# Side-chain swaps in a minibinder against chorismate lyase

Our target was chorismate lyase from Pseudomonadota, an enzyme that converts chorismate to 4-hydroxybenzoate and pyruvate. The site comprised a helix, the loop just after it, and neighbouring strands. Every structure and outcome here was computed, and none came from a binding measurement.

The target sequence: MVQFKPLLGYPKHSEFEELLSSCGSMTKQLEEKGHHLSVTLLSEAYHEEYFRRYTILNLDNIPVVVACSQTDIKNQYFHSLLKNASTTPIGKFLFAKDSKVKRESDMAIELVTINDLQDYPILTANLLSHKYQQSQQFWQRKSLFTYNSESFELIEILLPELDLLFQ

The starting binder, 68 residues long: GPEEEAYAAAAELIQDFIDNNLGLSKSTLREVVPVFARAAGDRFPGSRRLRRRLARLVEAFYDEVARL

Co-folded model of the target and the binder:
């Protein structure tokens, strides 16, 4: 398991570091802070053997996370779950008390630039549309969820605008 | 004005993305084009004129991608 140091240029507030390192839902953690949370569906696409769902997480109408959820199309449970989610925060189903989905504990947290995200063109395009400098670094959190023999990967790119919410 | 600037920025971003990502499939390039247009349109959500211009911009870039 690889852990990265807290990000330079993001807030140094301990709650931000706790958000990054927590095994819990990003959606649930941000809702508990009292903000109005909404999800924008950017795109749903098939890429090779994978179904991908690209979303933006908004707090008080400010984009704060851009994400890609993906699963192999043979994974009938996760493929159906992602395809039917629309603008529903997927964490409401994944972290429900009676859910049999497990989040693997070895999340990958690392600093990335836009160039590191070229395998995810919709993430890249969304970041470029915000006019960030090419050298801008973002915290990326990758999470793996499992159910029986199926798996689903969640990639979350934290936007610097999160700083406004920890002031 | 500000709407003209948003339109021009979207066009520039789309063109730059295509030029720097020619290794992507035509299907993928087509999926990306409206992301930039949506971002520009969201800056002026009440502007029917900007929305129509951006829709035409997206169609023009679809034609460009088809010719790659």
């Amino acid at each position: 398991m690889v852990q990265f140091k807290p990000l330079l240029g993001y807030p140094k507030h301990s709650e931000f570091e706790e958000l990054l390192s927590s095994c819990g839902s990003m959606t649930k953690q941000l809702e508990e802070k009292g903000h109005h949370l909404s999800v924008t569906l950017l795109s749903e696409a098939y890429h090779e053997e994978y179904f991908r769902r690209y979303t933006i997480l908004n707090l008080d109408n400010i984009p704060v996370v851009v994400a890609c959820s993906q699963t192999d199309i043979k994974n009938q449970y996760f493929h159906s779950l992602l395809k039917n989610a629309s603008t529903t925060p997927i964490g409401k189903f994944l972290f429900a008390k009676d859910s049999k989905v497990k989040r693997e504990s070895d999340m990958a947290i690392e600093l990335v630039t836009i160039n590191d995200l070229q395998d995810y063109p919709i993430l890249t395009a969304n970041l470029l549309s915000h006019k960030y400098q090419q050298s801008q670094q973002f915290w990326q959190r990758k999470s793996l969820f499992t159910y029986n023999s199926e798996s689903f990967e969640l990639i979350e790119i934290l936007l610097p605008e999160l700083d406004l919410l920890f002031q | 004005g500000p709407e003209e600037e948003a339109y021009a920025a979207a066009a520039e971003l789309i063109q730059d993305f295509i030029d720097n990502n020619l290794g992507l499939s035509k299907s993928t390039l087509r999926e990306v084009v409206p992301v930039f247009a949506r971002a520009a349109g969201d800056r002026f959500p009440g502007s029917r004129r900007l929305r129509r211009r951006l829709a035409r911009l997206v169609e023009a870039f679809y034609d460009e991608v088809a010719r790659l």

At the outset, binder Phe17 on helix 1, Leu24 in a loop, and Thr28, Val32, Val35 and Phe36 on helix 2 lay against the target helix, Pro121 to His130. Binder Glu31 and Arg38 reached the strands. Each round made a swap in the best design so far, which we'll call the baseline.

## Round 1: A9E

With A9E, on helix 1, computed binding went up. Binder Ala9 had only grazed target Lys131, whereas the longer, negatively charged glutamate formed a salt bridge with it. That pairing probably explained the gain, and Glu9 joined the baseline.

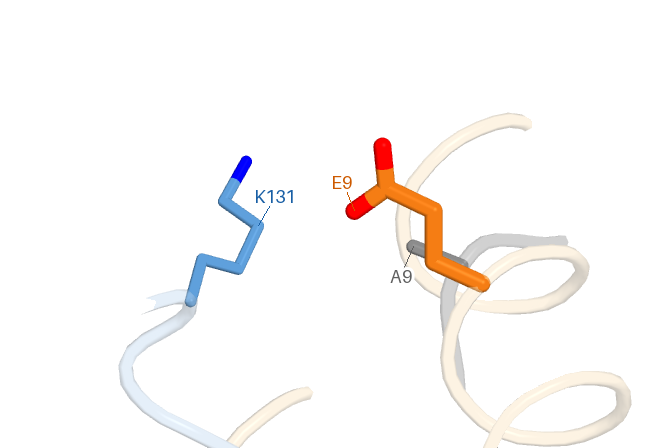
A9E beside target Lys131, with the old side chain gray, the new one orange and the target residue blue. Throughout, dashed lines are the polar contacts of just the one model drawn; the text follows the consensus of the predictions, so the two can differ.

## Round 2: V32E

With V32E, on helix 2, computed binding went down sharply. Binder Val32 had rested against target Pro121 and Ile122, and the variant could not be placed reliably. Burying a larger, charged group among those nonpolar residues was probably costly, and the swap was dropped.

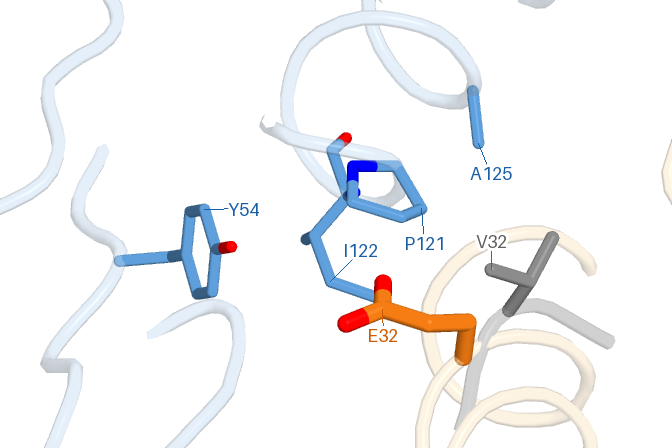
V32E laid onto the earlier pose, with target Tyr54, Pro121, Ile122 and Ala125.

## Round 3: L24V

The loop swap L24V was expected to give a weaker binder. Leucine had reached target Pro121, but valine, presumably too short, made no lasting contact. Binder Val32 picked up target Ala125, and binder Arg43 moved away from target Lys131, but these changes did not compensate. Leu24 stayed.

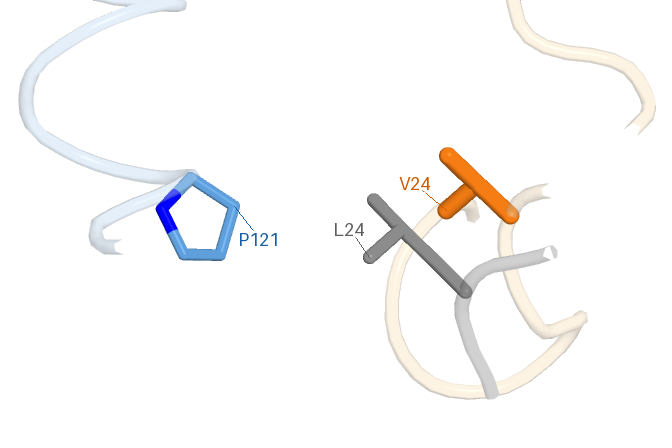
L24V with target Pro121.

## Round 4: F36Y

F36Y, on helix 2, sent computed binding far down. Binder Phe36 had covered target Ala125, Leu128 and Ser129, while the tyrosine variant had no dependable placement. The added hydroxyl may have been hard to bury against that stretch of helix. The baseline kept phenylalanine.

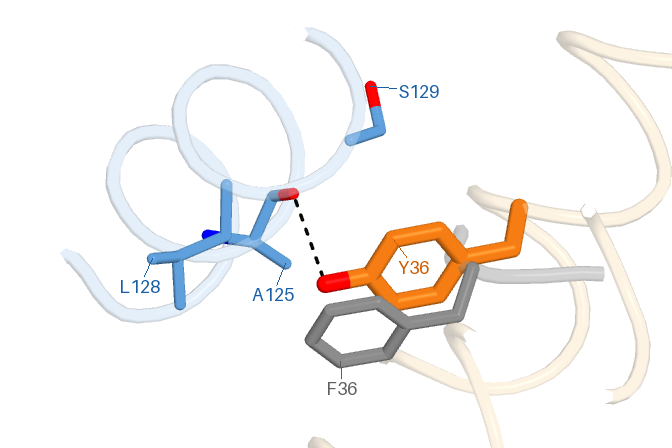
F36Y with target Ala125, Leu128 and Ser129.

## Round 5: R43W

R43W, farther along helix 2, was expected to make a much weaker binder. Binder Arg43 had sat near target Lys131, two positive charges side by side. Tryptophan removed one charge but added a bulky ring, and the binder's position became uncertain. Arginine was retained.

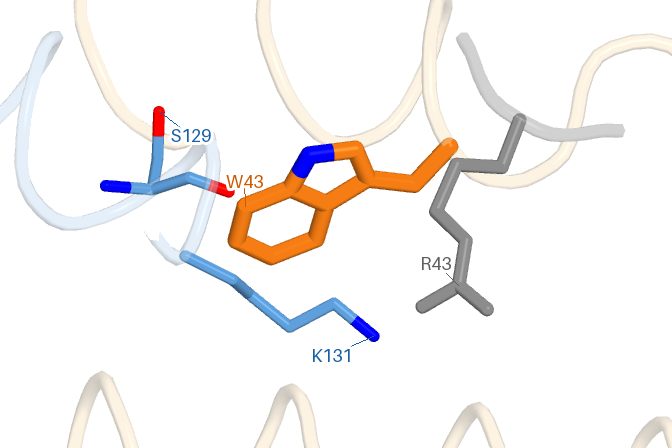
R43W laid onto the earlier pose, with target Ser129 and Lys131.

## Round 6: R43E

After R43E, computed binding fell steeply. In principle, glutamate could have turned the repulsion from target Lys131 into attraction, yet no convincing complex emerged. The contacts did not explain the preference for arginine, which stayed.

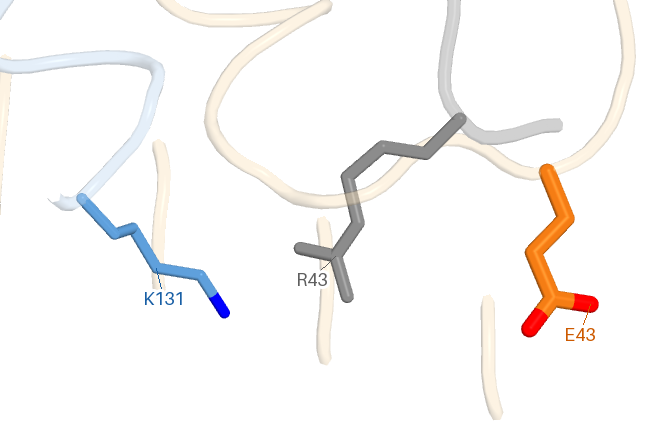
R43E laid onto the earlier pose, with target Lys131.

## Round 7: F17Y

F17Y, on helix 1, was expected to make a stronger binder. Both rings leaned on target Leu128. Elsewhere, binder Val32 gained contact with target Ala125, while binder Leu24 lost target Pro121. That exchange offered no clear reason for the improvement. Tyr17 was carried forward with Glu9.

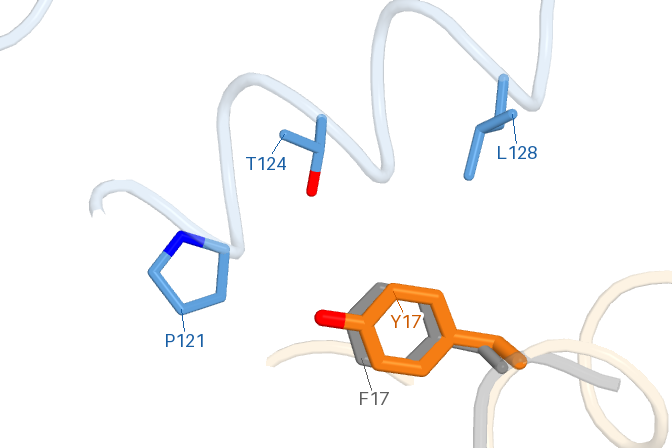
F17Y with target Pro121, Thr124 and Leu128.

## Round 8: F36Y

When F36Y was tried on this new baseline, computed binding went far down. This time tyrosine touched the same target residues as phenylalanine: Ala125, Leu128 and Ser129. Binder Val35 gained target Leu42, but binder Tyr17 lost target Leu128, so accommodating the hydroxyl may have disturbed nearby packing. Phe36 remained.

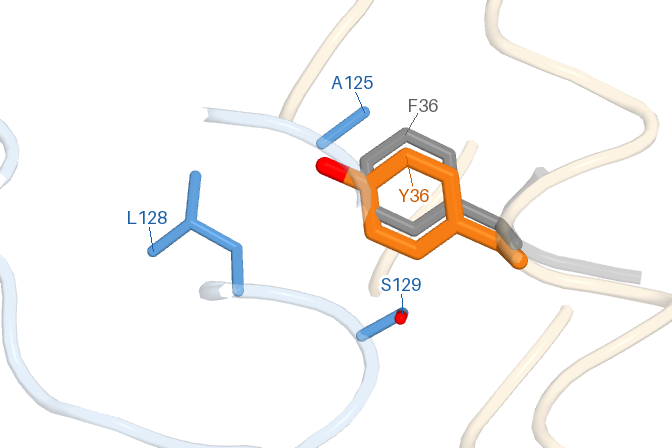
F36Y with target Ala125, Leu128 and Ser129.

## Round 9: V32A

With V32A, computed binding went up sharply. Binder Val32 had pressed against target Pro121 and Ala125, whereas alanine only brushed Ile122 and Ala125. But consider its neighbours. Binder Tyr17 gained a hydrogen bond to the backbone of target Pro121 and contact with Ala125, and binder Glu31 settled against target Ser43, although binder Val35 lost target Ile122.

The smaller side chain probably let the surrounding residues fit more closely, showing how a position can help by making room. Ala32 entered the baseline.

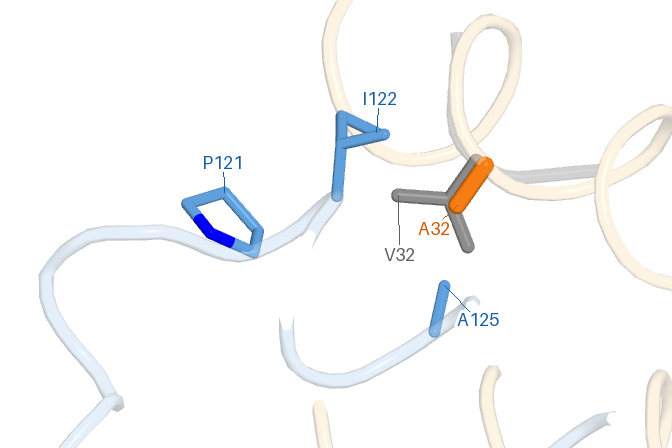
V32A with target Pro121, Ile122 and Ala125.

## Round 10: F36S

The F36S variant was expected to be a far weaker binder. The ring that had spanned target Ala125, Leu128 and Ser129 was gone, and no reliable arrangement remained. Small, polar serine presumably could not replace that nonpolar surface, and the swap was discarded.

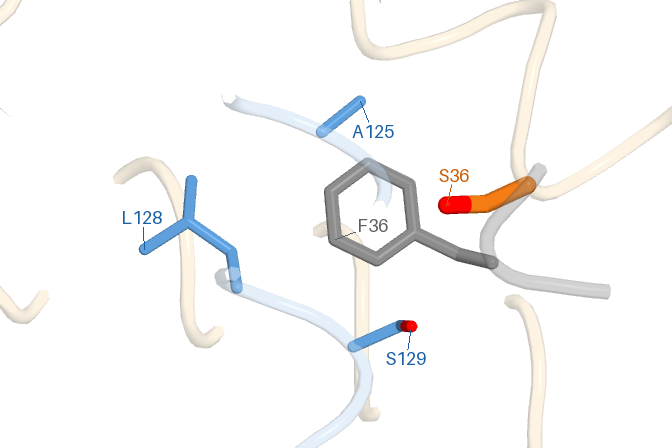
F36S with target Ala125, Leu128 and Ser129.

## Round 11: Y17S

Y17S brought computed binding down by a large margin. Binder Tyr17 had hydrogen-bonded to the backbone of target Pro121 and lain against Ala125 and Leu128; serine held none of these. The binder shifted, its Glu9 gaining packing against target Lys131 while its Glu31 and Ala39 lost target Ser43 and Ser129, respectively. Tyrosine, which seemed to steady the wider interface, was kept.

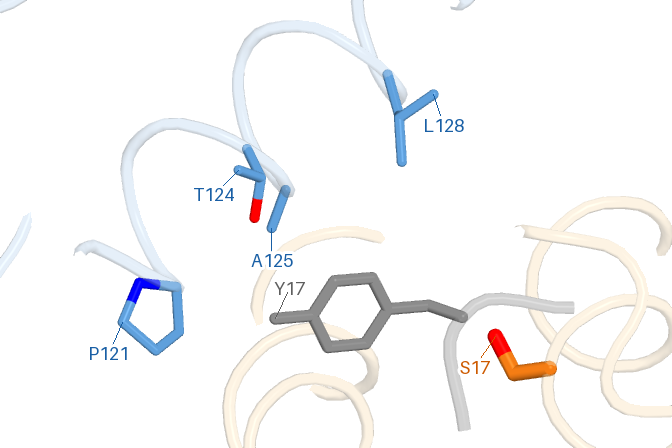
Y17S with target Pro121, Thr124, Ala125 and Leu128.

## Round 12: L13M

With L13M, on helix 1, computed binding went down. Binder Leu13 had only skimmed target Leu128, Ser129 and Lys131, and methionine made fuller contact with the last two. Closer contact thus brought no benefit, perhaps because the flexible methionine cost more to hold in place. Leucine stayed.

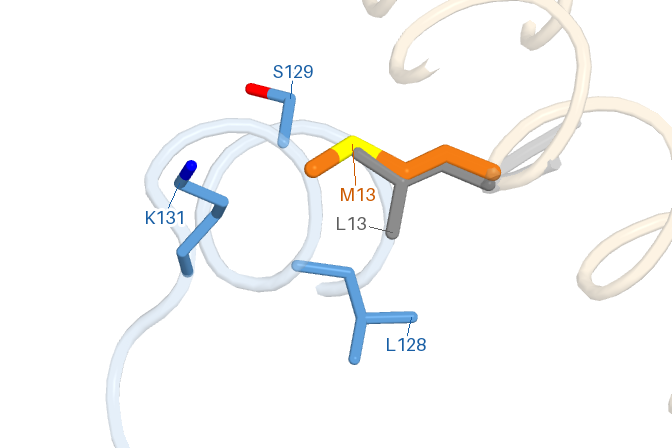
L13M with target Leu128, Ser129 and Lys131.

## Round 13: A32Y

A32Y was expected to yield a much weaker binder. Alanine had lightly touched target Ile122 and Ala125, and with tyrosine the binder found no trustworthy position. Together with the valine and glutamate results, this suggested a space best suited to a very small side chain. Ala32 was retained.

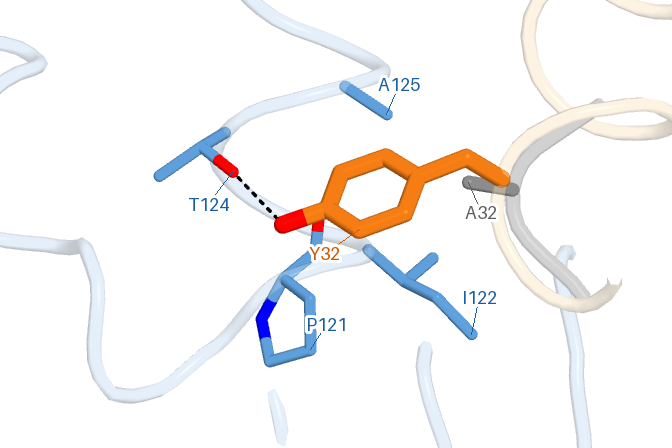
A32Y with target Pro121, Ile122, Thr124 and Ala125.

## Round 14: Y17V

After Y17V, computed binding dropped a long way. Valine lost tyrosine's contacts with target Pro121 and Ala125 and scarcely reached Leu128. The binder moved, bringing its Glu12 and Leu13 against the target's N-terminus and pulling its Glu31 off target Ser43 and Ile122. Nonpolar character apparently could not substitute for a ring's reach, and Tyr17 stayed.

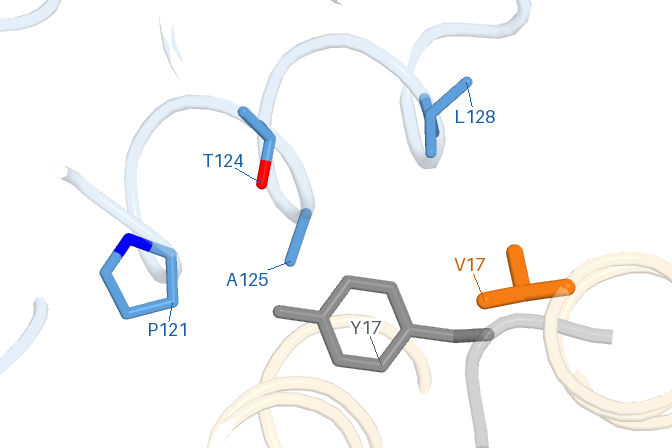
Y17V with target Pro121, Thr124, Ala125 and Leu128.

## Round 15: E31F

E31F, on helix 2, was expected to produce a far weaker binder. Binder Glu31 had hydrogen-bonded to target Ser43 and rested against both it and Ile122. With phenylalanine, the complex was poorly defined, plausibly because the ring added bulk and could not make that bond. The baseline was unchanged.

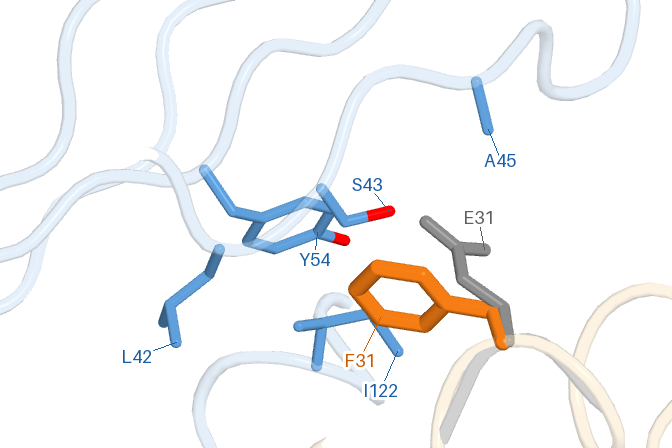
E31F laid onto the earlier pose, with target Leu42, Ser43, Ala45, Tyr54 and Ile122.

## Round 16: R43W

On the current baseline, R43W took computed binding far down. Binder Arg43 by then had no persistent target contact, while tryptophan lay against target Lys131. Binder helix 1 also gained contacts with target Val2, but binder Tyr17 and Glu31 lost their packing against target Leu128 and Ser43, respectively. The new contacts may have come at the expense of more useful ones, and arginine remained.

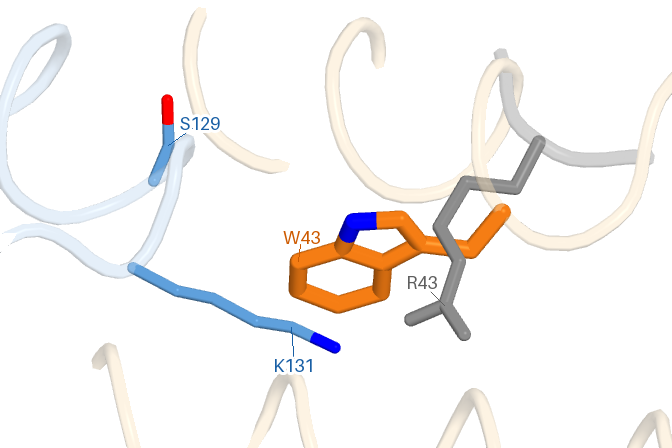
R43W with target Ser129 and Lys131, the old binder laid onto the new pose.

## Round 17: V35R

With V35R, on helix 2, computed binding went down heavily. Binder Val35 had nestled against target Ala125 and Asn126, and the arginine variant could not be positioned with any certainty. A long, charged side chain probably fitted poorly so close to the target helix. Valine was kept.

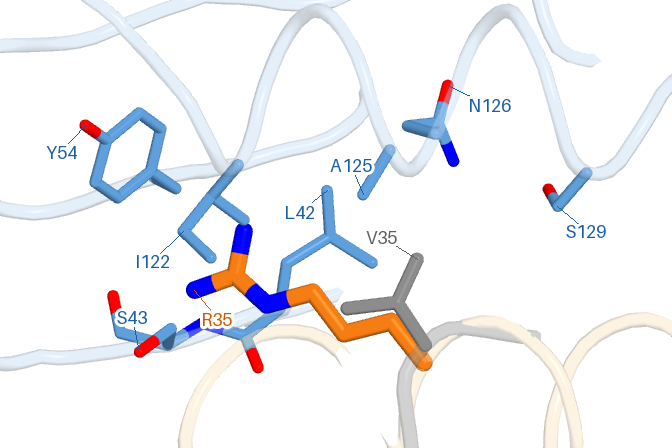
V35R laid onto the earlier pose, with target residues including Ile122, Ala125, Asn126 and Ser129.

## What this target wanted from a binder

The best design came from round 9 and combined A9E, F17Y and V32A. It was expected to be a far stronger binder than the start, and its interface was predicted with confidence.

Its sequence: GPEEEAYAEAAELIQDYIDNNLGLSKSTLREAVPVFARAAGDRFPGSRRLRRRLARLVEAFYDEVARL

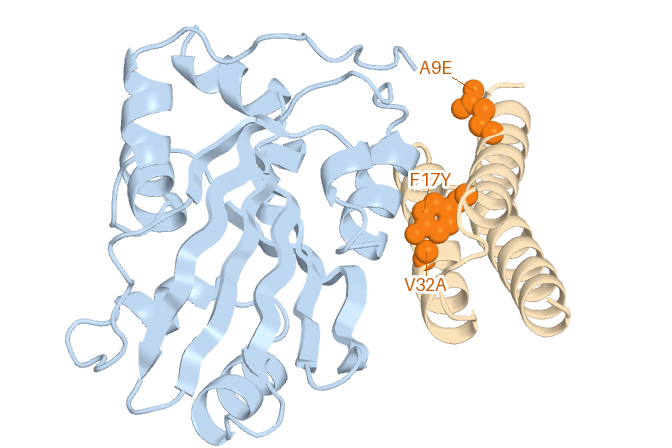
The whole final complex, with the target pale blue, the binder pale orange and side chains that differ from the start as orange spheres.

The predictions favored two aromatic binder residues over target Ala125 and Leu128: Tyr17, which also hydrogen-bonded to the backbone of target Pro121, and Phe36, with no hydroxyl. Nearby, they favored a tiny side chain at binder position 32 and compact valine over arginine at 35. Two binder glutamates supplied polar contacts, Glu9 with target Lys131 and Glu31 with target Ser43. Binder Thr28, Arg38 and Ala39 completed the interface but were never varied.

The predictions argued against shortening binder positions 17 or 36, adding bulk or charge at 32, and putting phenylalanine at 31. They also favored keeping binder Leu13, Leu24 and Arg43 over the replacements tried, even though these residues made little direct contact in the final complex.